Target: mannose-1-phosphate guanylyltransferase, from a eukaryote: MKALILVGGYGTRLRPLTLTQPKPIVEFCNKPMMMHQIEALADAGVDHVILAVSYRAEMLEKEMKSQAKTLGITISVSLEDEPLGTAGPLALAKEILNDGEPFFVLNSDVICDFPFKEMLAFHKHHGCEGTIAVTKVEEPSKYGVVVFDERNRIEKFVEKPQEYVGNKINAGLYIFNASILERIPLKPTSIEKEIFPFMASDGQLFAFVLPGFWMDVGQPKDFLAGTKLYLQFLKEHKPDQLTIGDTFHGNVLVDSTATLGTNCRIGPNVVIGPNVRVQDGVCIKNTTILNNTVIRSHSWITNSIIGWRCDIGRWVRMENVCVIGEDVIVKDEIYLNGAKVLPHKNISQNVPEPDIIM

Starting binder, an 85-residue minibinder: MADDEDFTFADHLAWVLEQGEPYFDEVEEKLRSGQLTEQDRQRYLDNLWSYLRAFRLLPGELSEERRAQREYIQRLIAELEAREQ

This is the structural model for those sequences.
């Protein structure tokens, strides 16, 4: 059984993290973002995952080869010479996908409790061409709104409606029969605007309501909100994975290779990556710290994402969704308020208001 | 867990200064005993200057307790500097 992940571009909304690393490789809760999806697909019996990308990156291909061996599956790249939208990549991968079996299609930004086995059973039961996962949201106008009947047949699909239509939205997880490939031309095509409405009109599209949490990890604030949801999921279903001790408050995930000094206060909703070094007296809340970063003594780090191989000085204060790129040095006693810092910068002056430091 | 959301930057500064008291007492003991190497003196000075930075970050006027603590740290620094060779 096959799956296609719509990766697309390099991940511009997560800059400056993605200036030096492609989005699929950026660690979310200490696992590369693509691996949350690929592991769940493999567990559901998928033996071939296709990454639909508009770029090639040595780091991505190296990681793919390693993970393919570990999982015992095929992971391949489908390279778009031009942006093909959300449907065109399916047409580009047609020779692989068109094997007579249904296949999964995923947006790369989605993190949830992936119910792929249940979705497949649901899809086979209704016998129609497609299944769209749906979830309830507070602000549906930003999404593809899905209206379905008491048997979950989709009656109406409206991308980013101007008027209230409903509160169940396209969650970015699909199952299709190979017949969908006959609907999709090899050109830039929106699955949401150009395919789904006609499938719904044909009565061929069903909604699968997601039973668990869902998050679109698109922007830094979403990354942090998603971390909170994912760590709560771990607390409820895999509590042995969370870090426990007097230093740790609420949900915390610390890699076993990381080291902490004395008198630290860590949590809630903190993720600390491999080979991170946290010195004495540091407080960290609602923050992700990526691999090989050093946080020096007495610093206060809240509501931030700190990239790889950074050196954060003593008595540094961060808040309000700071995003620090790779290999940044922040000098002692600096205050950062909502700073987005590009890779390889040395920060020697406060950033008292949200700003991009180039 | 709810208390963690209420833990402020001011709480952090106060907590760091409280956790520092055993360290200040160690420095005073080394000064009193006369068993102070040049390497220890430089290390203590660097660390004590680091703790003094907390007082610049505290909001408002210092309490009597915090003024006394700052003076204690300043005295230790002055004594360490007086032993420079």
């Amino acid at each position: 059984m096959k799956a296609l992940i719509l990766v697309g571009g390099y991940g511009t909304r997560l800059r400056p993290l993605t200036l030096t690393q492609p989005k699929p490789i950026v660690e979310f809760c200490n696992k590369p973002m693509m691996m949350h999806q690929i592991e769940a697909l493999a567990d559901a019996g998928v033996d071939h995952v296709i990454l639909a990308v508009s770029y090639r990156a040595e780091m991505l291909e190296k990681e793919m080869k390693s993970q393919a061996k570990t999982l015992g599956i095929t992971i391949s790249v489908s390279l778009e010479d031009e942006p093909l939208g959300t449907a065109g990549p399916l047409a580009l991968a047609k020779e692989i996908l068109n094997d007579g079996e249904p296949f999964f299609v995923l947006n790369s930004d989605v993190i949830c409790d992936f119910p792929f086995k249940e979705m497949l059973a649901f899809h086979k039961h209704h016998g129609c061409e497609g299944t769209i996962a749906v979830t309830k949201v507070e602000e549906p106008s930003k999404y593809g709104v899905v209206v379905f009947d008491e048997r979950n047949r989709i009656e109406k699909f409206v991308e980013k409606p101007q008027e209230y239509v409903g509160n169940k939205i396209n969650a970015g997880l699909y199952i299709f029969n190979a017949s969908i490939l006959e609907r999709i031309p090899l050109k830039p095509t929106s699955i949401e605007k150009e395919i789904f409405p006609f499938m719904a009109s044909d009565g061929q599209l069903f909604a699968f309501v997601l039973p668990g949490f869902w998050m679109d990890v698109g922007q830094p604030k979403d990354f942090l909100a998603g971390t909170k949801l994912y760590l709560q999921f771990l607390k409820e279903h895999k509590p042995d994975q969370l870090t426990i001790g007097d230093t740790f408050h609420g949900n915390v995930l610390v890699d076993s290779t990381a080291t902490l000094g004395t008198n630290c206060r860590i949590g809630p909703n903190v993720v600390i990556g491999p080979n991170v070094r946290v010195q004495d007296g540091v407080c960290i809340k609602n923050t992700t710290i990526l691999n090989n970063t050093v946080i020096r003594s007495h610093s206060w780090i809240t509501n931030s994402i700190i990239g790889w191989r950074c050196d954060i000085g003593r008595w540094v204060r961060m808040e309000n969704v700071c995003v620090i790129g790779e290999d940044v040095i922040v000098k002692d006693e600096i205050y950062l308020n909502g700073a987005k810092v590009l890779p390889h910068k040395n920060i020697s002056q406060n950033v008292p208001e949200p700003d991009i430091i180039m | 867990m709810a208390d963690d959301e209420d833990f402020t930057f001011a709480d952090h500064l106060a907590w760091v200064l409280e956790q520092g008291e055993p360290y200040f007492d160690e420095v005073e003991e080394k000064l009193r005993s006369g068993q102070l190497t040049e390497q220890d003196r430089q290390r203590y000075l660097d660390n004590l200057w680091s703790y003094l930075r907390a007082f610049r970050l505290l909001p408002g006027e210092l309490s009597e307790e915090r003024r006394a603590q700052r003076e204690y740290i300043q005295r230790l620094i002055a004594e360490l500097e007086a032993r420079e060779q």

No binding has been measured here: the structures, the contacts read from them and the verdicts on each design are all computed predictions.

## F9W/W15K

The first design put two mutations into helix 2 of the starting binder, F9W and W15K. Together they were predicted to leave binding about unchanged, so the starting binder remained the parent. F9 lay against the target's W300 and R317, and W9 kept both contacts. W15 had packed on the target's N263 and C264; K15 lost them and sat near R265, another positive charge. A plausible reading is that the larger aromatic ring at 9 offset a poorer residue at 15, but the pair was never separated.

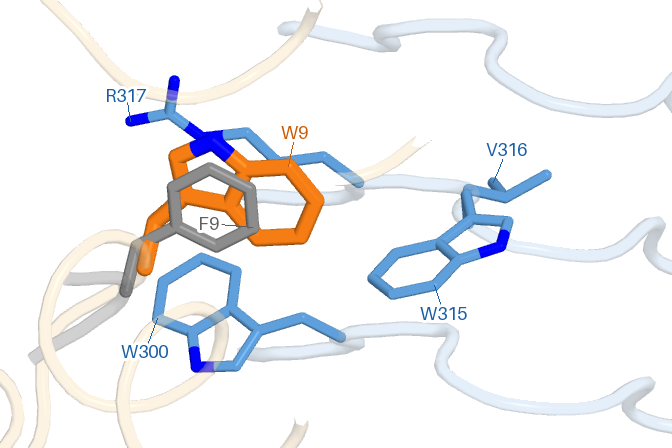
F9W beside the target's W300, W315, V316 and R317, with the old side chain in gray, the new one in orange and the target's residues in blue. Each close-up shows one of several predicted models, with close polar atoms joined by dashes; a bond that most other predictions lack is treated as absent in the text.

## F9L/H12S/L57V

The next design trimmed three side chains: F9L and H12S in helix 2, and L57V in helix 3. It was predicted to impair binding severely, and the parent stayed as it was. In the parent, F9 packed on W300 and R317 of the target, H12 packed on C283 and W300 while its side chain hydrogen-bonded to the backbone of H298, and L57 packed on W315. The model gave no reliable placement for the mutant, so its new contacts cannot be read. The loss probably reflects smaller side chains that fill less space, along with the missing imidazole and aromatic rings, though no single mutation can be blamed.

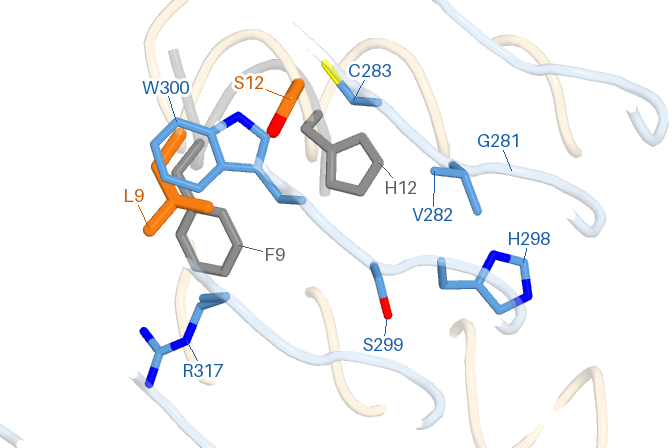
H12S and F9L near the target's V282, C283, H298, W300 and R317.

## Q19K/S50D

Here Q19K in helix 2 was combined with S50D in helix 3. The pair was predicted to improve binding, and both mutations were carried forward into a new parent. K19 touched the target's N263 just as Q19 had. The change at 50 was larger. S50 had hydrogen-bonded to W315, through its backbone as well; D50 kept those bonds, added one to H298, packed on W315 and formed a salt bridge with R314. D46 gave up its own salt bridge with R314 in the process. The likeliest reason for the gain is the negative charge placed beside a target arginine, although K19 came along with it.

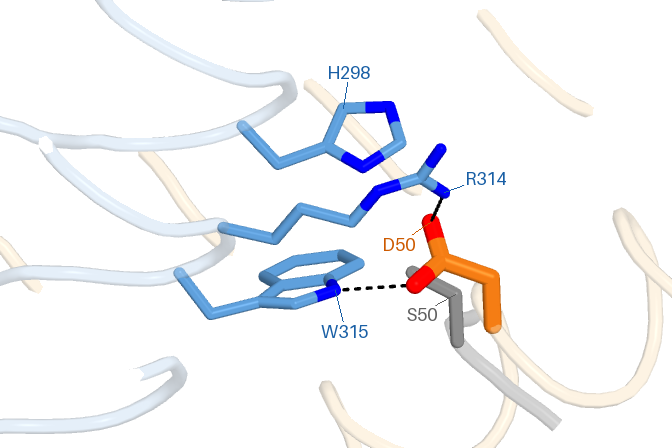
S50D facing the target's H298, R314 and W315.

## A2V/T8S/R53E

This design joined A2V in helix 1, T8S in the loop that follows and R53E in helix 3. It was predicted to impair binding, so none of the three was kept. A2 had no steady contact with the target, and neither did V2; residue 8 grazed W300 before and after. R53, by contrast, had packed on the target's W315 and E333 and formed salt bridges with D332 and E333. E53 still lay against W315 and E333, but now set one negative charge against another. That reversal is the probable cause, since new contacts elsewhere, from E5 to K285 and from F7 to W300, did not make up for it.

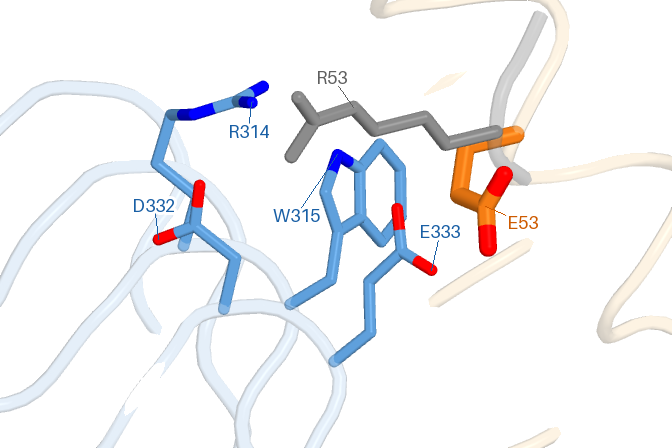
R53E, from the design with A2V and T8S, beside the target's R314, W315, D332 and E333.

## L13I/R53E

R53E returned, this time with L13I in helix 2. Binding was again predicted to be impaired, and the parent was retained. I13 packed on the target's W315 as L13 had, a modest change between two greasy side chains of equal size. At 53 the story repeated: the salt bridges to D332 and E333 were gone, and E53 sat close to the like-charged E333. Two designs sharing R53E, with different companions, both fared worse. This strengthens the case against an acid here without isolating it.

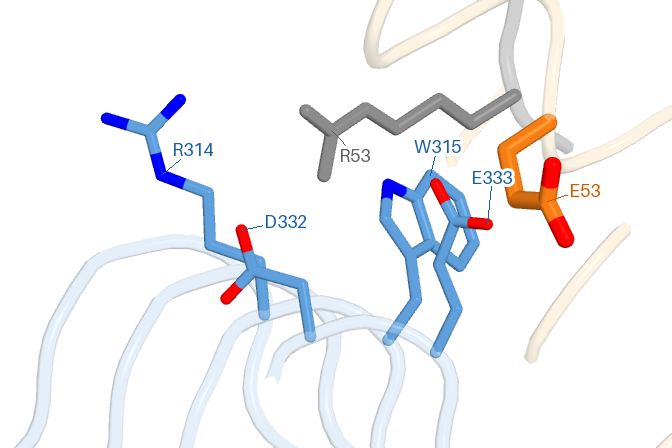
R53E, from the design with L13I, beside the target's R314, W315, D332 and E333.

## D40E/W49R/R83L

Three mutations away from the interface came next: D40E and W49R in helix 3, and R83L in helix 4. Together they were predicted to improve binding, and all three joined Q19K and S50D in the parent. None of these positions made steady contact with the target, before or after. The only recorded change at the interface was a loss, D4 no longer packing on H249. The contacts therefore do not explain the gain, and it cannot be assigned to any one of the three.

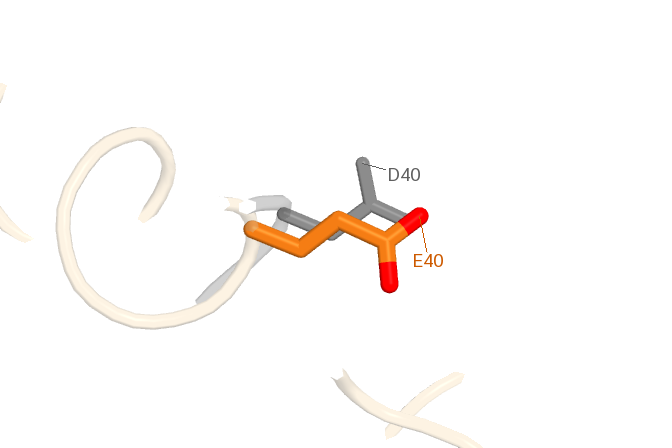
D40E, which has no target residue close enough to be drawn.

## F9L/Y51E/L57Y

This design changed F9L in helix 2 and both Y51E and L57Y in helix 3. It was predicted to impair binding severely, leaving the parent in place. L9 still reached W300 and R317. Y57 gained contacts, packing on the target's W315, R317 and E333 and hydrogen-bonding to E333. E51, however, lost the packing of Y51 on H298 and only grazed W315. D4 also lost its backbone hydrogen bond to K285, and D50 its packing on R314. Swapping an aromatic ring for a charged side chain at 51 may have contributed; clearly, more contacts at 57 were not enough.

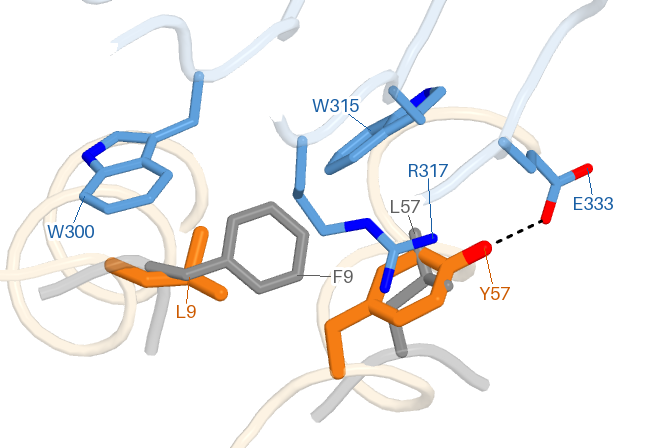
L57Y and F9L near the target's W300, W315, R317 and E333.

## V16Y/L57W

Two larger aromatic residues were introduced, V16Y in helix 2 and L57W in helix 3. The result was predicted to be much weaker binding, and the parent did not change. Y16 kept V16's packing on H298 and W315 and added a hydrogen bond to H298, while W57 still packed on W315. Around them, H12 lost its hydrogen bond to the backbone of H298, and both W15 and K19 lost packing contacts. The added bulk may have disturbed neighboring residues that already fitted well.

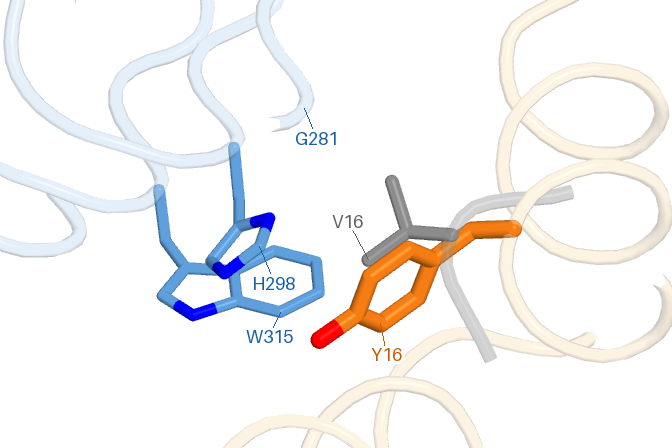
V16Y beside the target's G281, H298 and W315.

## F7P/Y51D/A54Y

F7P, in the loop before helix 2, was tested with Y51D and A54Y in helix 3. Binding was predicted to suffer badly, and the parent carried on unchanged. F7 had packed on the target's R265 and C283 and made a backbone hydrogen bond to K285; Y51 had packed on H298, and A54 on W315. The mutant had no trustworthy modelled pose, so what replaced these contacts is unknown. Losing aromatic rings at 7 and 51 is a reasonable suspect, but so is the bulk added at 54.

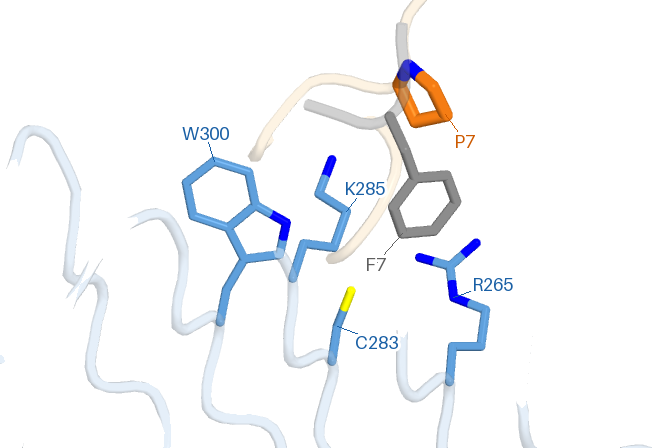
F7P near the target's R265, C283, K285 and W300.

## K19Q/D25R/L57R

This design reversed an earlier gain with K19Q, and added D25R in helix 2 and L57R in helix 3. It was predicted to impair binding, and K19 stayed in the parent. Q19 still touched N263, and residue 25 had no steady contact in either form. R57 exchanged L57's packing on W315 for a salt bridge and hydrogen bond with E333. The new charge pairing probably did not repay the loss of greasy contact with the tryptophan, especially as R53 already engaged E333.

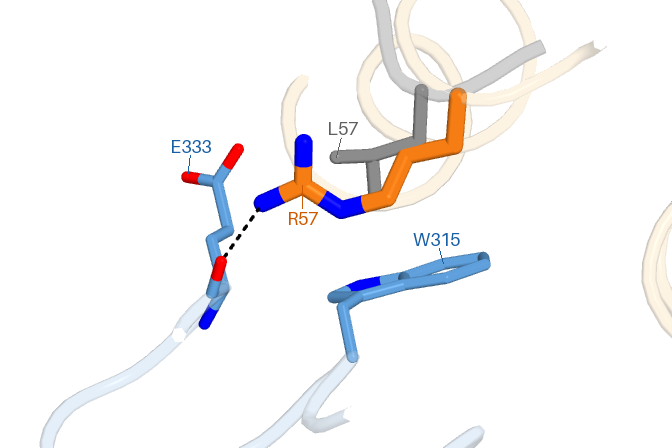
L57R beside the target's W315 and E333.

## R53A/R56F

Both arginines on this face of helix 3 were replaced, through R53A and R56F. The design was predicted to bind less well, so both arginines were kept. R53 had packed on W315, D332 and E333 and bridged to the two acids, despite lying close to the positive R314; A53 retained only the packing on W315. R56 had its own salt bridge with E333, while F56 made no steady contact. Removing positive charge opposite two target acids is the likely reason, with the shares of the two positions unresolved.

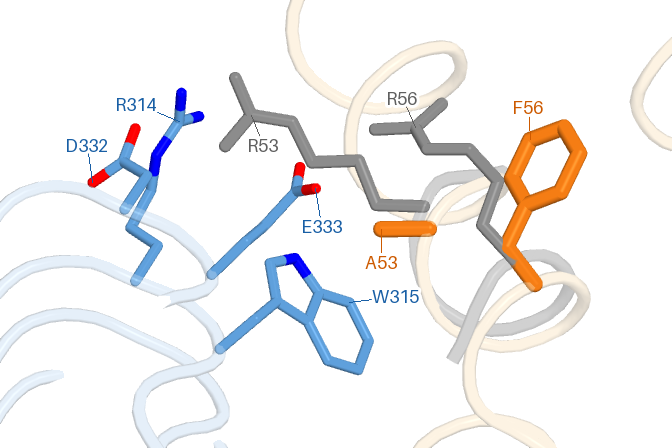
R53A and R56F facing the target's R314, W315, D332 and E333.

## H12Y/W15N/D50A

H12Y and W15N in helix 2 were combined with D50A in helix 3. Predicted binding was impaired, and the parent stood. Y12 remained well engaged, packing on C283, H298 and W300 and hydrogen-bonding to the backbones of G281 and H298. N15 lost W15's packing on N263 and C264. A50 kept only contact with W315, giving up the salt bridge with R314 and the hydrogen bonds to H298 and W315. The losses at 15 and 50 seem the better explanation, although H12Y cannot be cleared.

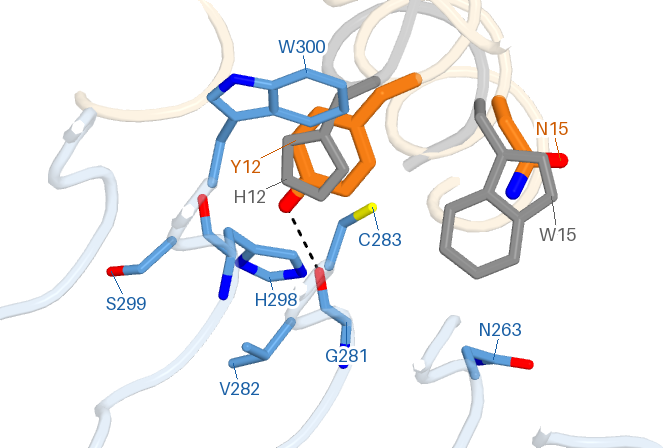
H12Y and W15N near the target's N263, G281, C283, H298 and W300.

## D4Y/T8N/L57E

D4Y in helix 1 and T8N in the following loop were joined by L57E in helix 3. Binding was predicted to be severely impaired, and no mutation was carried forward. Y4 packed on the target's H249, R265 and P268 but lost D4's hydrogen bonds to K285 and N286. Residue 8 still only brushed W300. E57 made no steady contact, where L57 had packed on W315, and D50 lost its hydrogen bonds to H298 and W315. A charged side chain is a poor substitute for a greasy one against tryptophan, which may account for part of the drop.

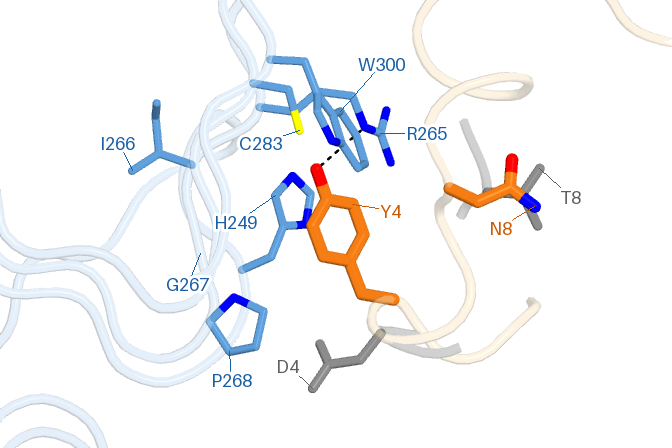
D4Y and T8N near the target's H249, R265, P268 and W300, with the old binder laid onto the new pose.

## D50L/A54L

Two leucines were placed in helix 3, D50L and A54L. They were predicted to impair binding, and the parent was kept. L50 packed on W315 and E333 but could not replace D50's salt bridge with R314 or its hydrogen bonds. D46 and N47 took up contacts with R314 instead, which evidently did not compensate. L54 still packed on W315, as A54 had, while L13 and R53 lost their packing there. The missing charge at 50 is the likely cause, possibly aggravated by crowding at 54.

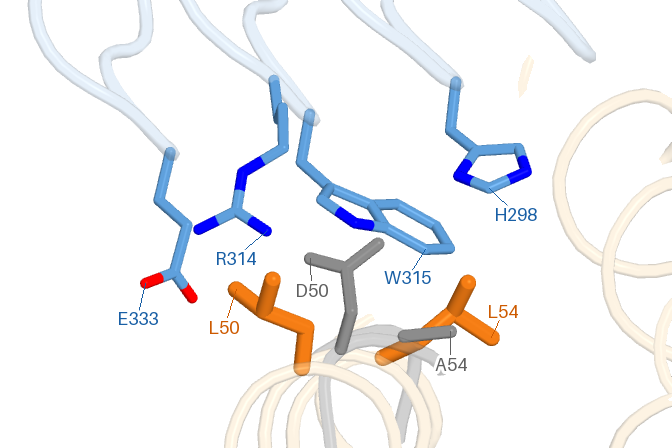
D50L and A54L beside the target's H298, R314, W315 and E333.

## The best design

The best design overall was the last parent, the starting binder with Q19K, S50D, D40E, W49R and R83L. It was predicted to bind far better than the start: MADDEDFTFADHLAWVLEKGEPYFDEVEEKLRSGQLTEQERQRYLDNLRDYLRAFRLLPGELSEERRAQREYIQRLIAELEALEQ

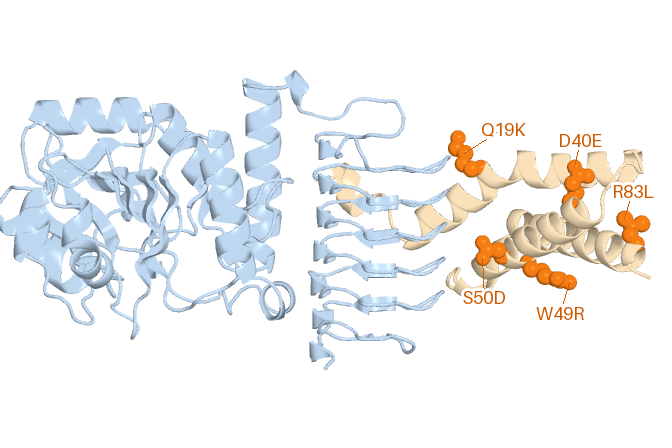
The whole final complex, with the target in pale blue, the binder in pale orange and the side chains that differ from the start as orange spheres.

## What this target wants from a binder

The predictions favor matching charge to each part of the site. An acid at 50 suits the target's R314: serine, alanine and leucine there all belonged to the weaker design of their comparison. Arginine at 53, probably with R56, suits D332 and E333; glutamate at 53 should be avoided, and alanine gives up the salt bridges.

Around W315, they favor a compact, greasy surface. Leucine at 57 is the safest choice, since valine, tyrosine, tryptophan, arginine and glutamate all appeared in weaker designs, even when they gained contacts. Small A54 and V16 also look worth keeping, though their larger replacements were never tested alone.

Along W300, C283 and H298, the advice is to keep F7, F9, H12 and Y51. Tryptophan at 9 may be tolerated, but leucine there came only with strong losses, as did acids at 51. D4 is best left to its hydrogen bonds with K285 and N286. W15 is less certain, because lysine came with no net change and asparagine with a loss.

Every mutation was tested in company, so these preferences are inferences rather than isolated effects. Residues beyond the interface deserve attention too: changes at 40, 49 and 83 accompanied a predicted gain that the contacts do not explain.